Interviewer: The target is Probable N-acetyltransferase 14, from Bacteroidota.

Target sequence: MVLKTIEYNSPEYKQMVSLRQKILRTPLGLRFSEEDLMKDKGDILCACFDHAGTITGCCILTPINSETARLRQMAIDSNLQNAGVGSKLLAFAEDTASRKGFHTITLHARMTAVNFYRKNGYSAYGEVFTEVGISHIGMRKDIIQI

Starting binder: SNKNVEATFLFAQTARYRDAKGRRRTARALLTVKRYKSGRFTARAQATGSKKSVTRPFARKNEVTNVARAAIRKLFGIKGEVEIWLRLVRTRR

Every structure and binding outcome here comes from prediction, not from measurement.

The first trial makes two swaps in the binder, F to I at position 9 and K to N at position 79. What happens?

Designer: The modelled interface deteriorates sharply, leaving no reliable pose. In the starting design, F9 on the first strand rests against target I146, while K79, in a loop, has no lasting contact. Losing the aromatic ring is the likelier cause, though the swaps aren't tested separately.

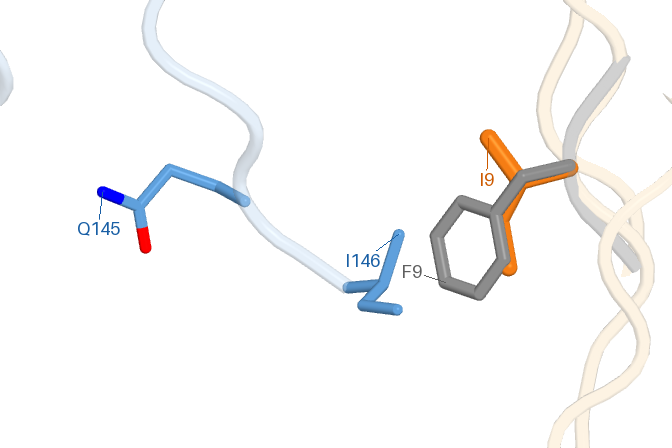
F to I at position 9, overlaid on the earlier pose, with the old side chain gray, the new one orange and target Q145 and I146 blue. The close-ups each come from a single predicted structure, whose polar contacts are dashed; some don't hold up in repeat predictions, and the text doesn't count them.

Interviewer: What about F to R at position 58?

Designer: That is a poorer predicted binder. F58, on the fourth strand, also touches target I146, whereas arginine finds no stable partner. Binder N66 gains a hydrogen bond to the backbone of target R118, but this apparently can't replace the nonpolar contact.

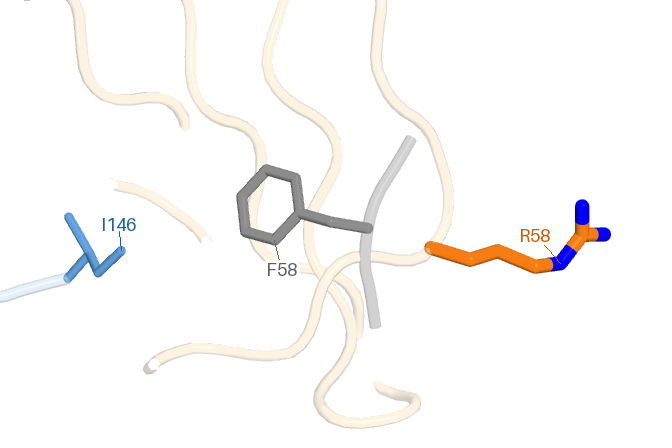
F to R at position 58, with target I146.

Interviewer: And E to V at position 83 with I to F at position 84?

Designer: The pair is computed to be strongly unfavorable. On the fifth strand, E83 lies against target S123, Y125 and R140, and I84 makes a backbone hydrogen bond to R140. The variant can't be placed with confidence, so which swap disturbs this strand is unclear.

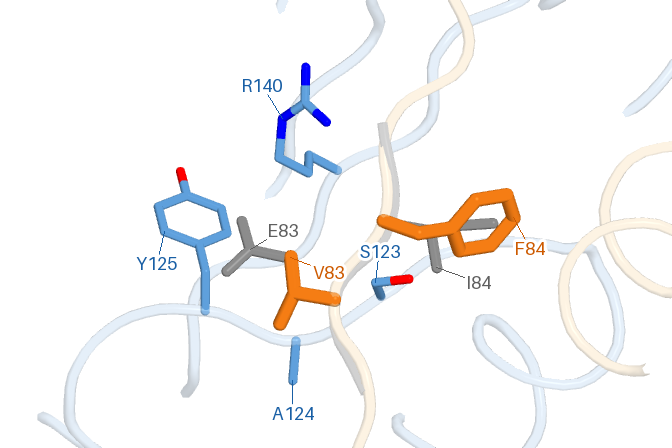
E to V at position 83 and I to F at position 84, with target S123, Y125 and R140.

Interviewer: How does W to S at position 85 fare?

Designer: The modelled interface deteriorates. The tryptophan, also on the fifth strand, leans on target R140, and serine hydrogen bonds to it instead. A small polar group seems a poor exchange for a large side chain that can lie along the arginine.

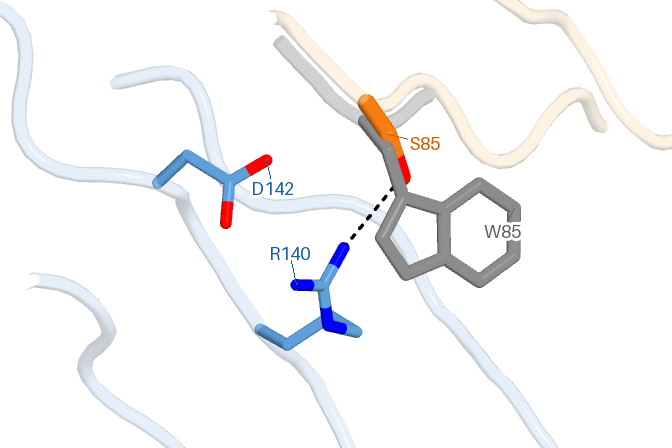
W to S at position 85, with target R140 and D142.

Interviewer: Next is W to Q at position 85 with L to R at position 86.

Designer: It is a much poorer predicted binder, with no dependable pose. Besides removing the ring beside target R140, it replaces L86, which touches target I144 and makes a backbone hydrogen bond to target D142. A charge probably suits that isoleucine badly, but either swap could contribute.

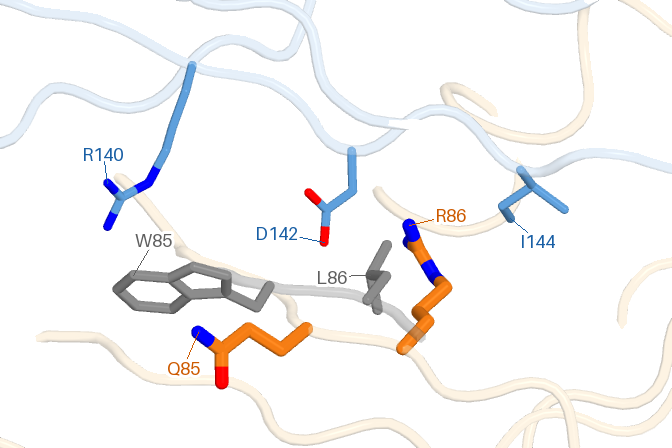
W to Q at position 85 and L to R at position 86, with target R140, D142 and I144.

Interviewer: What does R to F at position 35 do?

Designer: It is computed to be highly unfavorable, and no clear binding arrangement emerges. R35, on the second strand, only grazes target I146, so its contacts don't explain a loss this large.

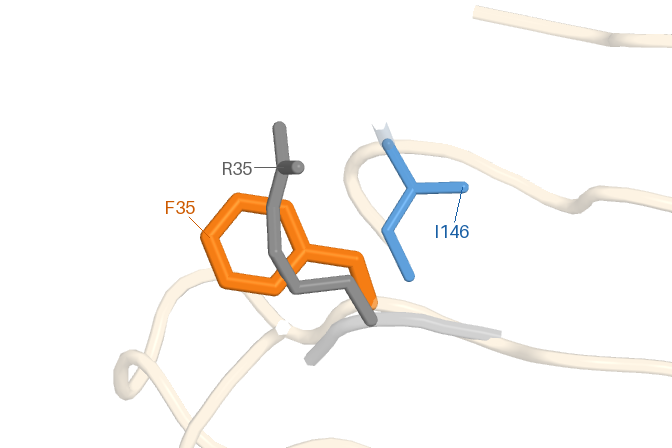
R to F at position 35, with target I146.

Interviewer: How about T to N at position 65 with W to R at position 85?

Designer: The modelled interface improves, and this becomes the baseline. On the binder's helix, T65 touches only target G121. Asparagine keeps that contact, reaches target K141 and hydrogen bonds to the backbone of target D142. R85 lies against target R140 as tryptophan does, despite their like charges.

Elsewhere, binder I84 gains a backbone hydrogen bond to target S123, while binder R69 loses its bonds to target G121 and S123, and binder E83 leaves S123. The asparagine's new bond is a plausible source of the gain, but neither swap can take sole credit.

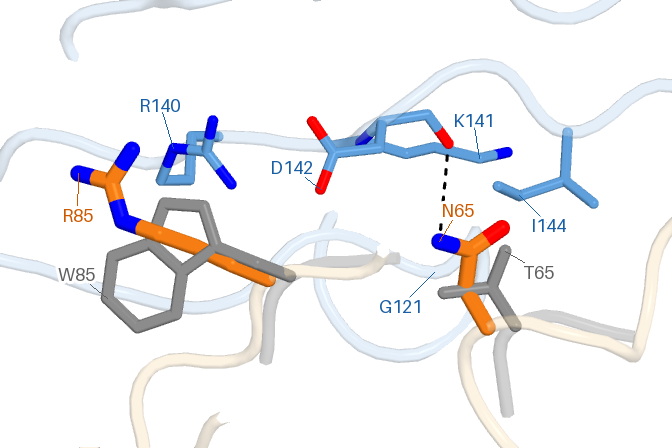
T to N at position 65 and W to R at position 85, with target G121, R140, K141 and D142.

Interviewer: From that baseline, what follows from N to S at position 65 and R to S at position 85?

Designer: Together they make a far poorer predicted binder, without a trustworthy pose. Serine may be too short both to reach the backbone of target D142 from position 65 and to cover target R140 from position 85.

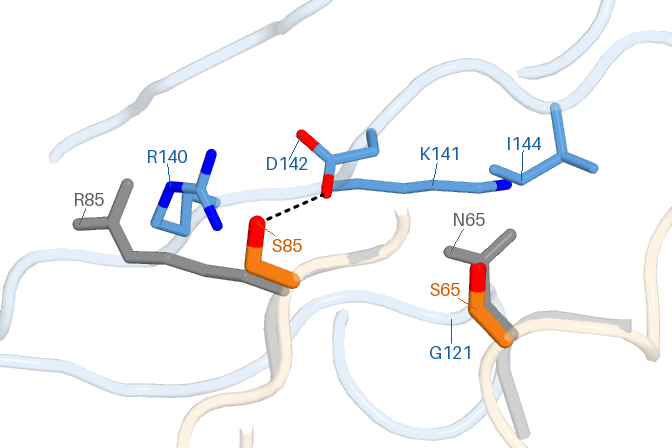
N to S at position 65 and R to S at position 85, with target G121, R140, K141 and D142.

Interviewer: And R to L at position 24 with E to V at position 83?

Designer: The modelled interface deteriorates greatly. R24, on the second strand, brushes target E127, and leucine loses that touch. V83 still meets target Y125 and R140, but binder I84 loses its backbone bond to target S123. New contacts from binder V33 to target I146 and binder R69 to S123 don't compensate. Removing a negative charge near both target R140 and binder R85 may be the problem, although that swap isn't isolated.

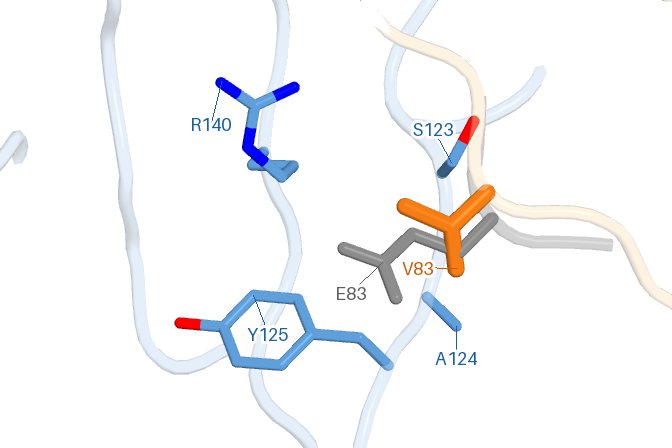
E to V at position 83, with target S123, Y125 and R140.

Interviewer: What happens with N to D at position 66?

Designer: This swap is computed to be very unfavorable, and the pose becomes uncertain. From the helix, N66 hydrogen bonds to the backbone of target R118 and K119. Aspartate has nearly the same shape but lacks the amide's hydrogen bond donor, which those backbone carbonyls probably need.

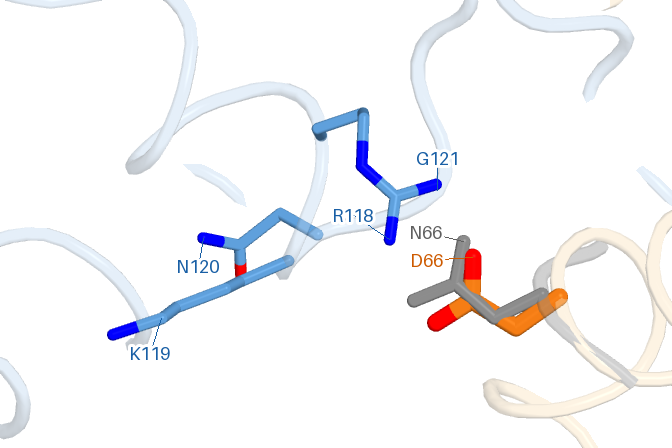
N to D at position 66, with target R118, K119, N120 and G121.

Interviewer: Now take R to Q at position 24 with N to R at position 65.

Designer: That gives a much poorer predicted binder with no settled placement. R24 has only a marginal contact with target E127, so I suspect position 65, where arginine may be too bulky for the space beside target G121, K141 and D142.

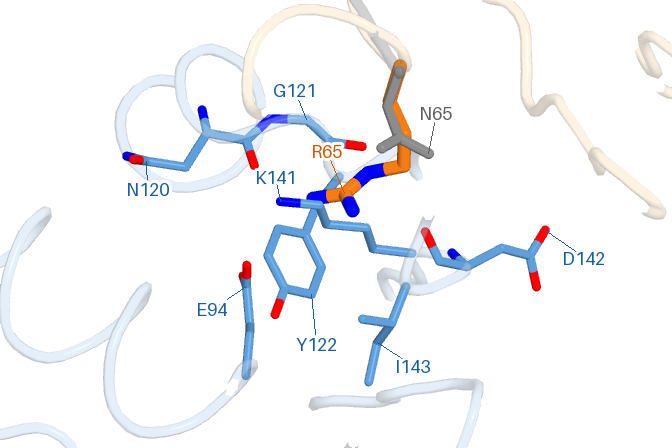
N to R at position 65, overlaid on the earlier pose, with target G121, K141 and D142.

Interviewer: What about N to D at position 65 alone?

Designer: The modelled interface deteriorates severely, with no reliable pose. This isolates the amide of N65. Its bond to the backbone of target D142 likely requires a donor, and a negative group of similar size can't supply one.

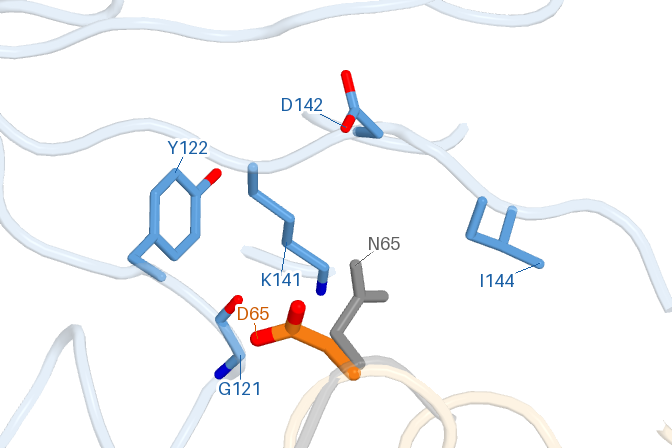
N to D at position 65, overlaid on the earlier pose, with target G121, K141 and D142.

Interviewer: How does K to L at position 61 turn out?

Designer: It is computed to be strongly unfavorable. Both side chains reach target I146 from the helix, but with leucine, binder F11, R35 and F41 all lose contact with that isoleucine. Added contacts with target S123 and D142 don't offset this. The branched leucine may displace I146 where the flexible lysine accommodates it.

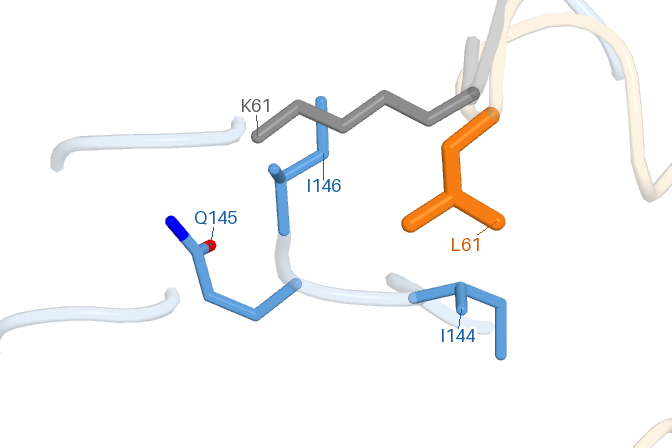
K to L at position 61, with target I144, Q145 and I146.

Interviewer: And F to I at position 11?

Designer: This is a better predicted binder, and it is carried forward as the baseline. F11, on the first strand, touches target I144 and I146, while isoleucine touches only I144. Binder R85 now lies against target D142 and forms a salt bridge with it. Meanwhile, binder V64 leaves I144, and target R140 loses its packing with binder E83 and its backbone bond with binder I84. The smaller nonpolar side chain may let the target settle differently, in a way that favors the salt bridge.

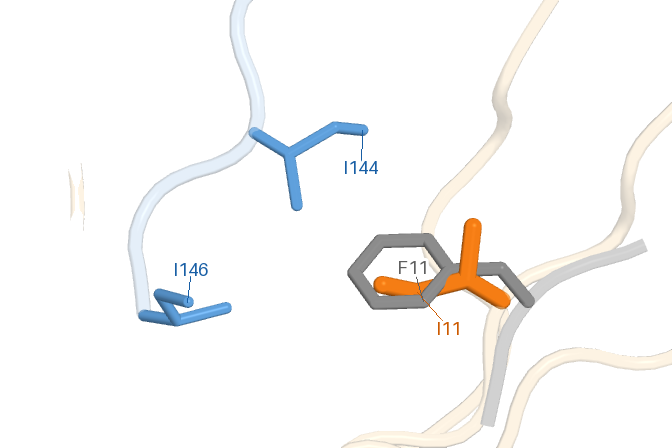
F to I at position 11, with target I144 and I146.

Interviewer: What comes of R to I at position 35 with R to M at position 87?

Designer: The modelled interface deteriorates markedly. In this baseline R35 sits against target I146, which isoleucine hardly reaches. On the fifth strand, methionine loses the faint touch of R87 on target I144, and binder R85 stops packing against target D142. Reach may matter more than hydrophobicity at position 35, though the two effects can't be separated.

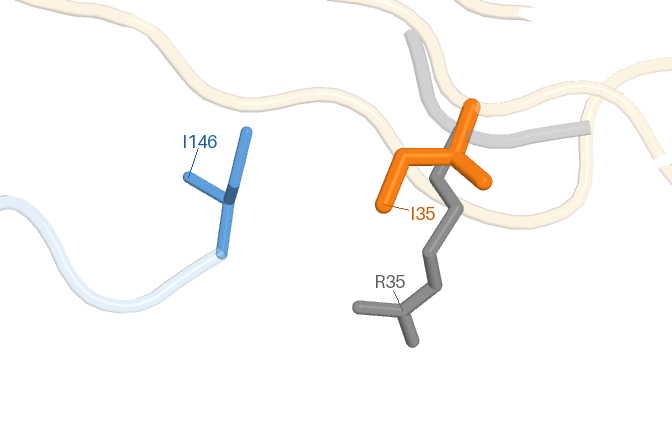
R to I at position 35, with target I146.

Interviewer: What does L to R at position 86 do by itself?

Designer: It makes a far poorer predicted binder. The backbone bond to target D142 survives, but the side chain's contact with target I144 goes. Binder N65 also loses target K141 and D142, and binder R69 loses its bond to target Y122. Although binder L88 picks up I144 and binder N66 leans on target K119, a long charged group here appears to unsettle the helix contacts.

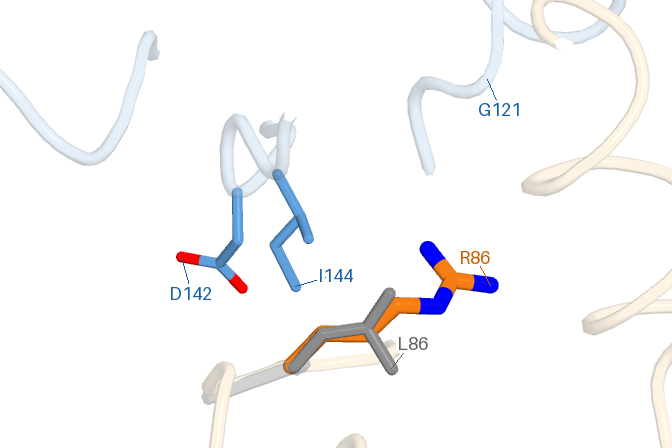
L to R at position 86, with target G121, D142 and I144.

Interviewer: Next is V to Q at position 64 with R to T at position 69.

Designer: These helix swaps are computed to be unfavorable. Q64 keeps the valine's contact with target I146 and adds a hydrogen bond to the backbone of target I144. However, T69 loses the arginine's bonds to the backbone of target R118 and Y122. Two salt bridges also disappear, binder E83 to target R140 and binder R85 to target D142. Those losses seem to outweigh the gains, including new contacts from binder I84 and L88.

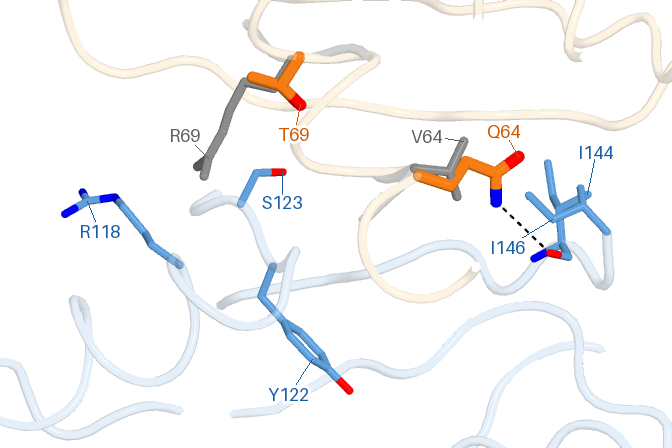
V to Q at position 64 and R to T at position 69, with target R118, Y122, I144 and I146.

Interviewer: How about I to K at position 11 with F to M at position 41?

Designer: The modelled interface deteriorates drastically, and no convincing pose remains. I11 meets target I144, and F41, on the third strand, meets target I146. Adding a charge and removing a ring could each spoil this nonpolar patch.

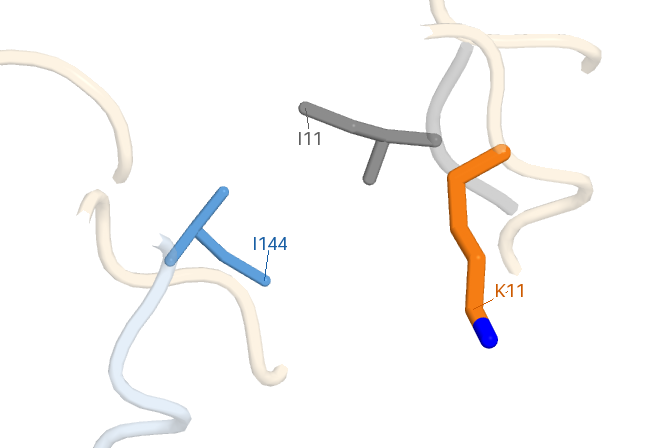
I to K at position 11, overlaid on the earlier pose, with target I144.

Interviewer: And E to Q at position 81 with V to Q at position 82?

Designer: The result is a poorer predicted binder. In this loop, position 81 has no consistent target contact before or after, and Q82 loses the valine's light touch on target S123. Farther away, binder N66 loses its bond to target K119, binder R69 shifts its bonds from target R118 and Y122 to G121 and S123, and binder V64 regains target I144. The local contacts don't explain the outcome, so the effect may be indirect.

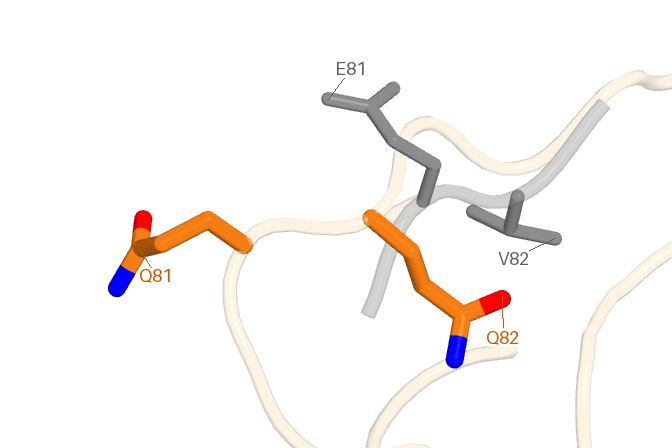
E to Q at position 81 and V to Q at position 82, with the old binder overlaid on the new pose and no target residue near enough to draw.

Interviewer: Which design is best overall?

Designer: The one carrying F to I at position 11, T to N at position 65 and W to R at position 85. It is a far better predicted binder than the start, with a confidently modelled interface.

Final sequence: SNKNVEATFLIAQTARYRDAKGRRRTARALLTVKRYKSGRFTARAQATGSKKSVTRPFARKNEVNNVARAAIRKLFGIKGEVEIRLRLVRTRR

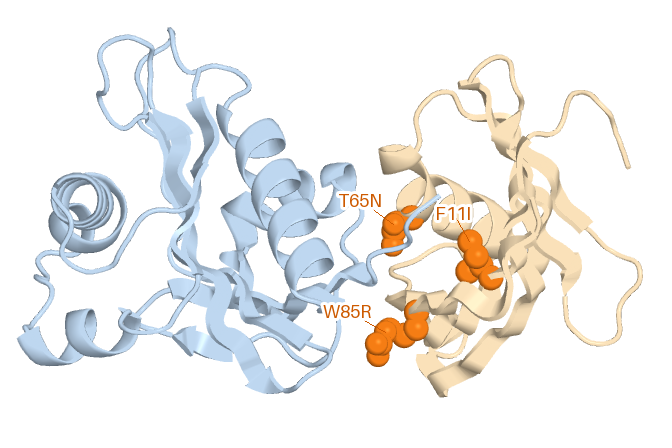
The final complex, with the target pale blue, the binder pale orange and the side chains that differ from the start as orange spheres.

Interviewer: What does this target want from a binder?

Designer: The predictions favor a largely nonpolar cradle for the target's terminal isoleucines. Binder I11 and L86 meet target I144, while binder F9, F41, F58 and V64 surround target I146, along with the long chains of binder R35 and K61. On the helix, they favor hydrogen bond donors facing the target's backbone: N65 for target D142, N66 for target R118 and K119, and R69 for target R118 and Y122. On the fifth strand, they favor backbone bonds from I84 and L86, with E83 and R85 complementing the charges of target R140 and D142.

They disfavor arginine at binder positions 58 and 86, aspartate at 65 and 66, and serine at 85. They also argue against simply adding hydrophobicity around target I146, since phenylalanine at 35 and leucine at 61 each give a much poorer predicted binder.